User: The target is the tRNA_anti-like protein from a Saprospiraceae bacterium.

Target sequence: MKKILTFGLLIALLAGIYGYFQWNKPHKDTSKISADVVLDANDLLHAFESDESKANTQYLDKVIKVNGIIKQVENNESGKITLILATDGEMSSITCNFEPPAAKGLTQLRQGQQISIKGLCSGALMDDLMGNTVVLDRCSLAQK

Starting nanobody, numbered sequentially along the chain: EVQLVESGGGLVQAGGSLRLSCVASGIDISENDLAWYRQPPGNERDWVATITKKGTVYADSVKGRFTVSRDNAKNTLYLQMNSLEPEDTATYYCWDFQSDIWGQGTLVTVSS

Backbone model:
Amino acid sequence: MKKILTFGLLIALLAGIYGYFQWNKPHKDTSKISADVVLDANDLLHAFESDESKANTQYLDKVIKVNGIIKQVENNESGKITLILATDGEMSSITCNFEPPAAKGLTQLRQGQQISIKGLCSGALMDDLMGNTVVLDRCSLAQK
Amino acid sequence: EVQLVESGGGLVQAGGSLRLSCVASGIDISENDLAWYRQPPGNERDWVATITKKGTVYADSVKGRFTVSRDNAKNTLYLQMNSLEPEDTATYYCWDFQSDIWGQGTLVTVSS
């Protein structure tokens, strides 16, 4: 009886320790991941605008290296940075979300500057009034 | 030494057109990323457009009204501004990304 209770408590403690470390495990950015696809911001946006279902098959959940021009740099809470890349369409863009540490130093980037970004494609937000954007998450700077 | 010299600014009536020039020396404009910026009186410098080997990208406020081009033989970047509005009043600068060199600017004033 006591040995069974002691073993059960030890398993519960180990499971709790394991769960704590898994809960606090940092998310990795894409800096050490090879890109599955390389294309320009306009091509990526146009793919989703032309046929969202087909674009999801090609790009959703893939690591994309996108080349584009910075339209906006947004400072978010907790050291997160969002880079908005310009595209040809009115009110259209690529939204690139950076988390620490990959977000570090990005506030010195300038609108109009060419940049290469790797990120995980989460899909697109398509709206006639708010505009269209393709969302990349866990982004990192990429070499041109 | 890299130099960029803007010209072609002036006073123009709303709805009018104006073409700005940016003459470059010390770089080859066909090889570099170049941009136009503008600084309205008493405000920060705003991005207007960027030209790369792959094409030109415009800020939303100027899409459809402004066109960037270059003449490689003259090593000159142009900004054609059409349908001008009073809010387009600013000093216009060209910028070379590779050298991080700015021109001195040319003033455009758009009257009502």

Model: Every structure and change in binding described here is a prediction, not a measurement.

User: The first mutant puts aspartate in place of the binder's Thr50 and tryptophan in place of both Val57 and Asp100. In CDR2, Thr50 and Val57 rest against target Ile69, and Thr50 hydrogen-bonds to the Gly112 backbone. In CDR3, Asp100 forms a salt bridge with target Arg110. Does this give better affinity?

Model: No, predicted affinity is far poorer. No reliable binding arrangement emerges, and the three mutations cannot be judged separately.

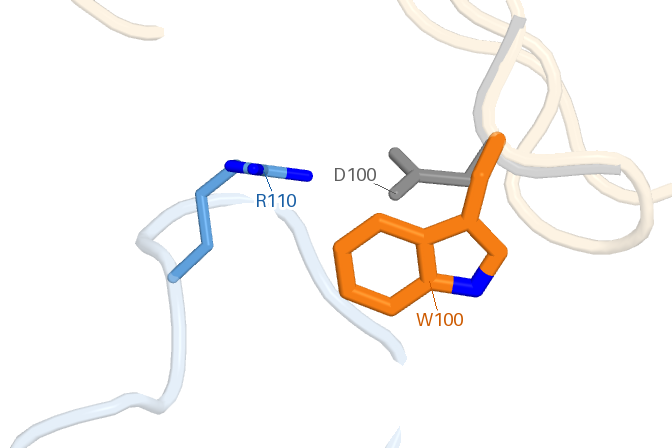
Tryptophan in place of Asp100, overlaid on the baseline pose near Arg110, with the old side chain gray, the new orange and the target blue. In every panel, a dashed line is a polar contact in that particular model; some don't hold up in repeat predictions, and the text doesn't count them.

User: Does threonine in place of Ser99, a CDR3 residue with no lasting target contact, enhance affinity?

Model: No, predicted affinity is comparable. Threonine also makes no steady contact, so the baseline stays.

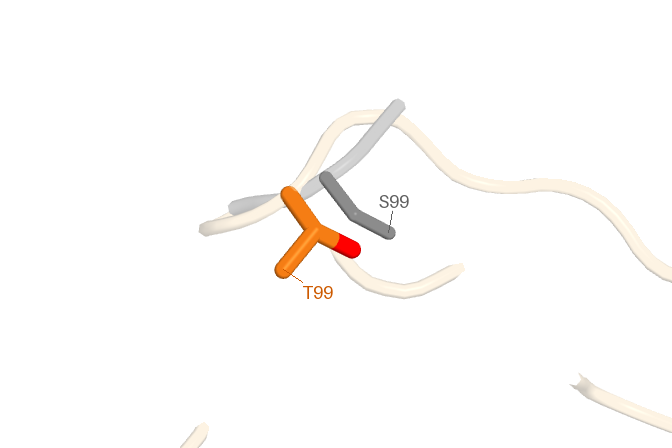
Threonine in place of Ser99, with no target residue nearby.

User: Take glycine in place of Asp33, valine in place of Thr50 and alanine in place of Val57. Asp33, in CDR1, grazes target Gln114, while the other two meet Ile69. Is the combination beneficial?

Model: No, it is predicted to be strongly detrimental, with no dependable placement on the target. Losing Thr50's hydrogen bond could contribute, but this mutant does not isolate that.

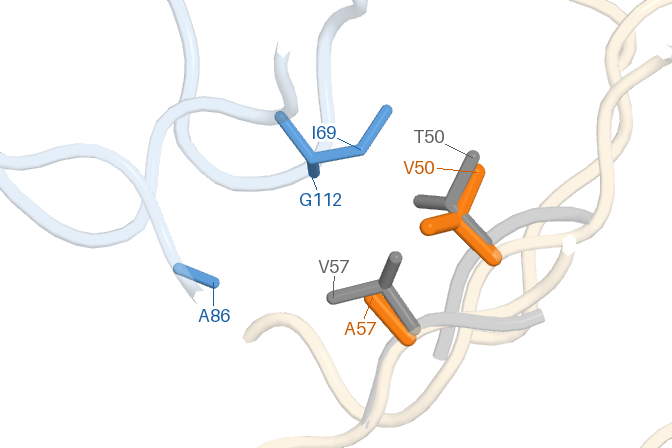
Valine in place of Thr50 and alanine in place of Val57, overlaid on the baseline pose near Ile69, Ala86 and Gly112.

User: Gly55, in CDR2, has no steady contact. Does serine in its place give better affinity?

Model: No, computed affinity is about equal. The serine finds no lasting partner, and the baseline keeps glycine.

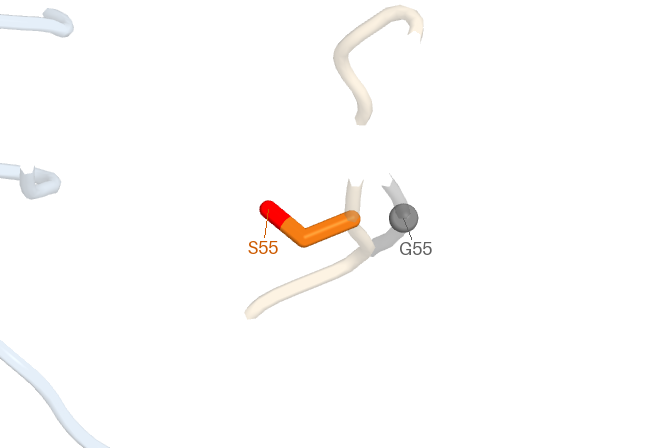
Serine in place of Gly55, with no target residue nearby.

User: Phe97, in CDR3, lies against target Gln113. Does leucine in its place enhance affinity?

Model: No, predicted affinity is comparable. Leucine only brushes target Gly112 and Gln114. Elsewhere, binder Val57 gains contact with Ala86, and binder Lys54 loses its salt bridge to Asp40. The aromatic ring seems dispensable, though the baseline retains it.

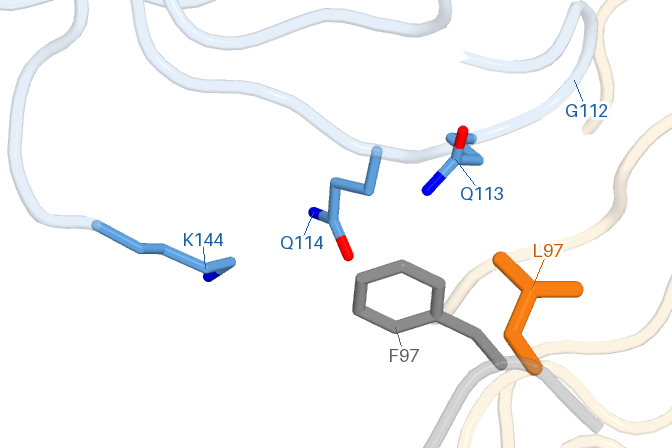
Leucine in place of Phe97, near Gly112, Gln113 and Gln114.

User: Is histidine in place of that same Phe97 beneficial?

Model: No, it is predicted to be inconsequential. Histidine lightly touches target Gln113 and Gln114, and framework Trp47 picks up contact with target Lys71. A more polar ring apparently offers no advantage.

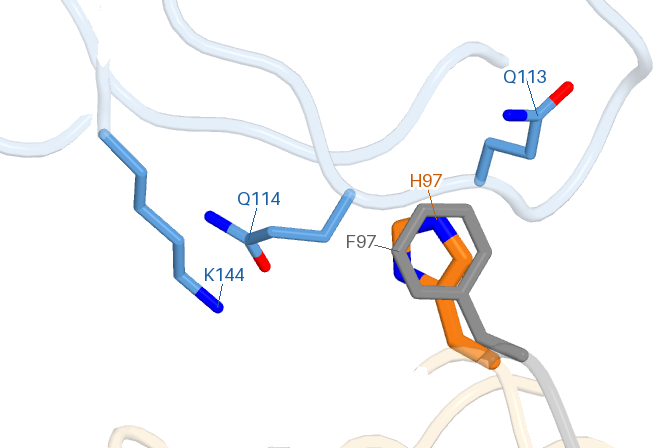
Histidine in place of Phe97, near Gln113 and Gln114.

User: Does valine in place of Thr50, on its own, give better affinity? The threonine meets Ile69 and bonds to Gly112.

Model: No, predicted affinity is far poorer, and the binder has no well-defined position. Valine has nearly threonine's shape but a methyl instead of the hydroxyl, which suggests that the hydrogen bond is crucial.

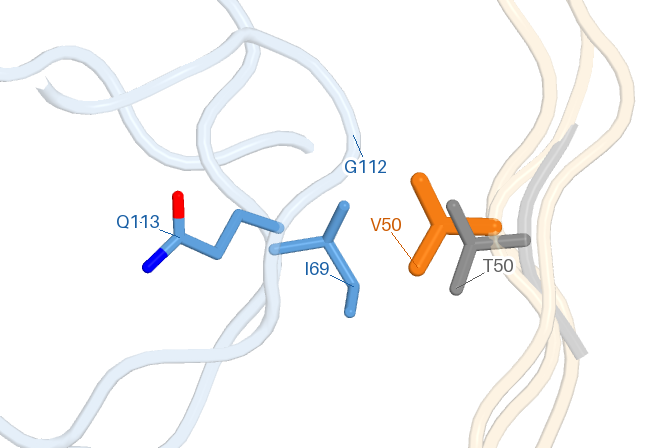
Valine in place of Thr50, overlaid on the baseline pose near Ile69, Gly112 and Gln113.

User: Does methionine in place of Thr50, at the same spot, enhance affinity?

Model: No, computed affinity is greatly diminished, again without a trustworthy complex. Methionine also lacks the hydroxyl, and extra hydrophobic reach does not appear to compensate.

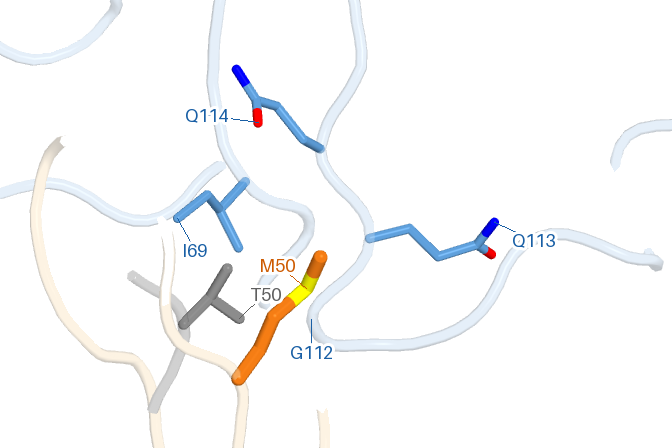
Methionine in place of Thr50, near Ile69, Gly112, Gln113 and Gln114.

User: Thr52, in CDR2, just reaches target Ile69 and Gln114. Is serine in its place beneficial?

Model: No, it is predicted to be detrimental, and the binding arrangement becomes uncertain. Serine keeps the hydroxyl but drops a methyl, so some nonpolar bulk probably matters here.

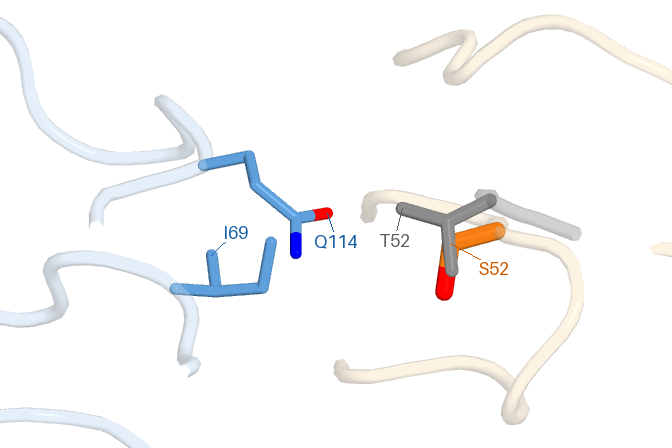
Serine in place of Thr52, near Ile69 and Gln114.

User: Consider glycine in place of Ser30, valine in place of Thr52 and alanine in place of Val57. Ser30, in CDR1, has no steady contact, Thr52 skims Ile69 and Gln114, and Val57 rests on Ile69. Do these give better affinity?

Model: Yes, predicted affinity is better, and all three enter the baseline. Val52 sits firmly against Ile69 and Gln114, Ala57 still meets Ile69, and Gly30 makes no steady contact. Binder Trp47 and Asp60 gain packing against target Lys71, and Trp95 against Arg110, while Lys54 loses its packing on Asp40. A closer hydrophobic fit around Ile69 is plausible, but no single mutation can be credited.

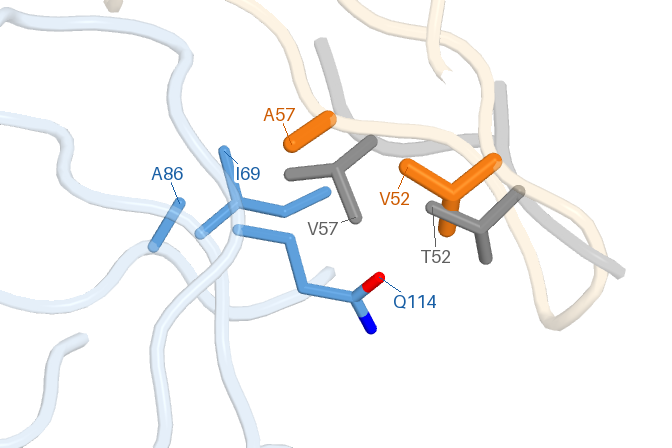
Valine in place of Thr52 and alanine in place of Val57, near Ile69, Ala86 and Gln114.

User: Gly55 still lacks a steady contact. On this baseline, does serine in its place enhance affinity?

Model: Yes, predicted affinity is enhanced, and Ser55 is carried forward. It now grazes target Ile69, which hardly explains the gain. Since the same mutation was neutral earlier, its effect seems to depend on the surrounding residues, perhaps through the loop's shape.

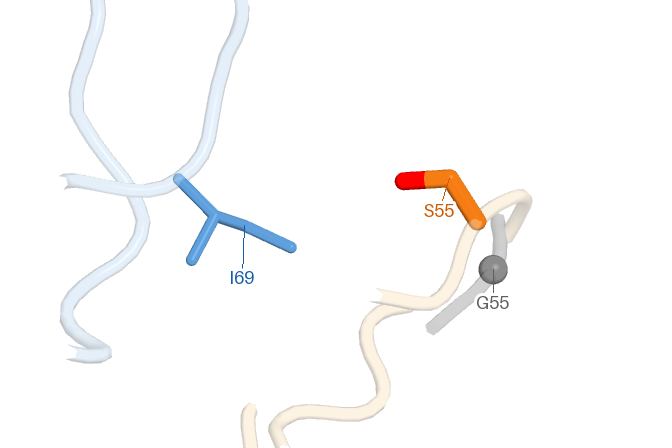
Serine in place of Gly55, near Ile69.

User: Take valine in place of Thr56, methionine in place of Phe97 and serine in place of Asp100. Thr56, in CDR2, brushes target Ile69 and Asp88, Phe97 lies on Gln113, and Asp100 pairs with Arg110. Is this set beneficial?

Model: No, it is predicted to be detrimental, so the baseline stands. Val56 keeps only the light touch on Asp88, Met97 contacts Gln113 and Gln114, and Ser100 has no steady partner. The lost salt bridge may contribute, but the effects cannot be separated.

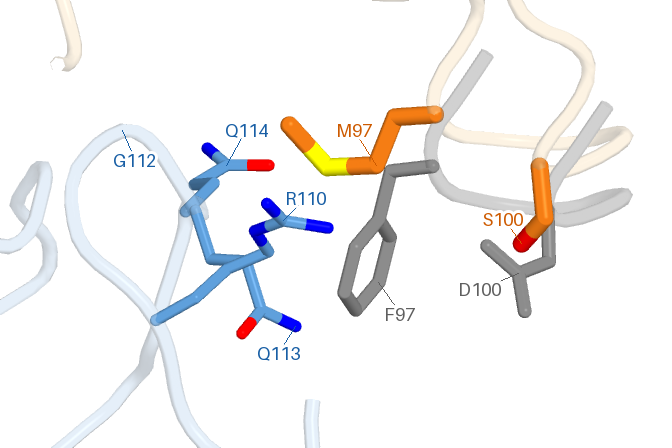
Methionine in place of Phe97 and serine in place of Asp100, near Arg110, Gly112, Gln113 and Gln114.

User: Val52 sits against Ile69 and Gln114. Does tryptophan in its place give better affinity?

Model: No, predicted affinity is far poorer, with no convincing fit to the target. The large indole ring probably cannot be accommodated where a compact side chain fits.

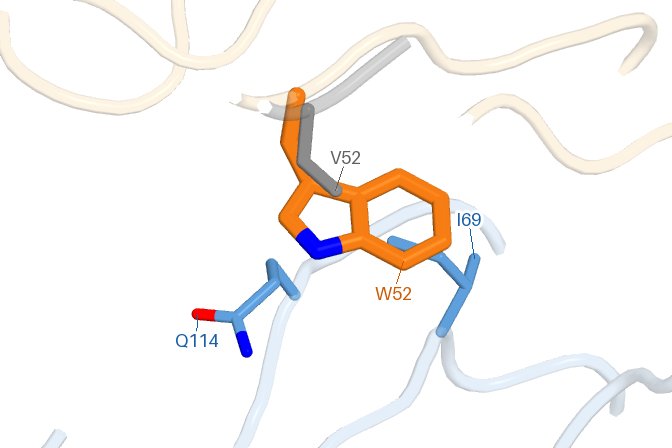
Tryptophan in place of Val52, near Ile69 and Gln114.

User: Does glutamine in place of Phe97, which rests on Gln113, enhance affinity?

Model: Yes, computed affinity is enhanced, and Gln97 joins the baseline. It lies against target Gln113 and Gln114 and hydrogen-bonds to the Gln114 backbone. Framework Lys63 gains a hydrogen bond to the target's Asp88 backbone, while Trp95 loses its packing on Arg110. The flexible amide likely suits this polar strand by making a bond that phenylalanine, leucine, histidine and methionine did not.

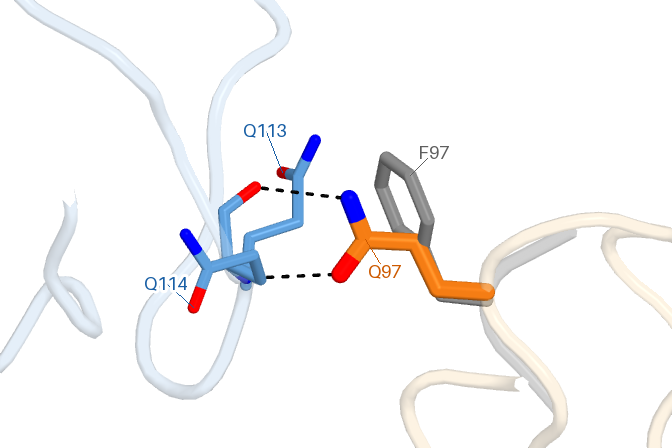
Glutamine in place of Phe97, near Gln113 and Gln114.

User: Asp100 now only skims target Arg110. Is proline in its place beneficial?

Model: No, it is predicted to be inconsequential, and aspartate stays. Proline makes no steady contact, but with the salt bridge already gone there was probably little to lose.

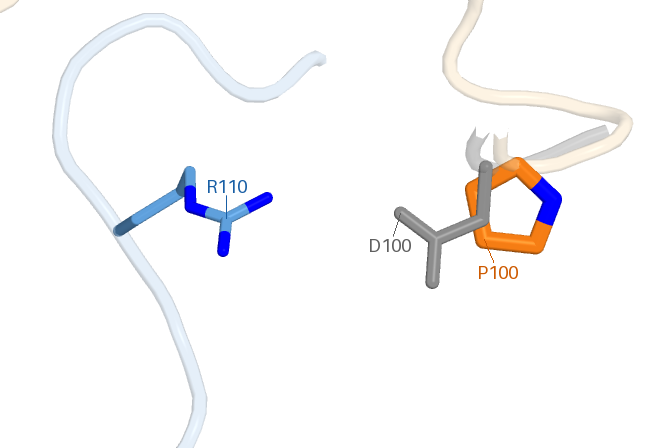
Proline in place of Asp100, near Arg110.

User: Ala57 rests on target Ile69. Does leucine in its place give better affinity?

Model: No, predicted affinity is far poorer. Yet leucine contacts Ile69, Ala86 and Asp88, and binder Trp95 and Trp102 gain contact with Arg110. The added contacts do not explain the loss. Possibly the larger hydrophobic side chain crowds the loop around the charged Asp88.

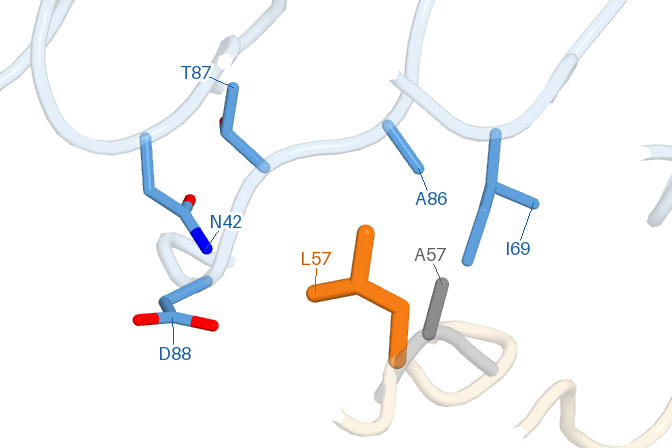
Leucine in place of Ala57, near Ile69, Ala86, Thr87 and Asp88.

User: Which design is best overall?

Model: The one carrying Gly30, Val52, Ser55, Ala57 and Gln97. It is predicted to bind far better than the starting nanobody, with a confidently modelled interface.

Final sequence: EVQLVESGGGLVQAGGSLRLSCVASGIDIGENDLAWYRQPPGNERDWVATIVKKSTAYADSVKGRFTVSRDNAKNTLYLQMNSLEPEDTATYYCWDQQSDIWGQGTLVTVSS

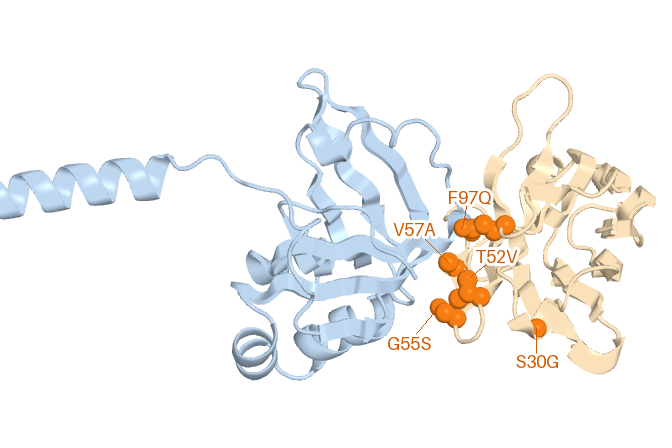
The final complex, with the target pale blue, the binder pale orange and side chains that differ from the start as orange spheres.

User: What does this target want from a binder?

Model: The predictions favor compact side chains around target Ile69, together with hydrogen bonds to the neighboring backbone. Binder position 50 wants threonine, apparently for its bond to Gly112. Position 52 suits a small branched residue, with valine in the best design, alongside alanine at 57. Serine at 55 helps in that setting. At 97, glutamine is favored, reaching the backbone of target Gln114.

The framework carries much of the remaining interface, although it was never varied. Tyr37 meets target Arg110 and bonds to the Gln111 backbone, Trp47 covers Ile69, Lys71, Gln111 and Gly112, Asp60 pairs with Lys71, and Lys63 bonds to the backbone from Thr87 to Gly89. In the binder's loops, Asp33 and Trp95 add packing against Gln114 and Gln113, respectively.

The predictions argue against removing the hydroxyl at 50, shrinking 52 to serine or enlarging it to tryptophan, and putting a side chain as large as leucine at 57. Position 99 tolerates threonine, and 100 tolerates proline once its salt bridge is absent. More contacts alone do not guarantee better predicted binding.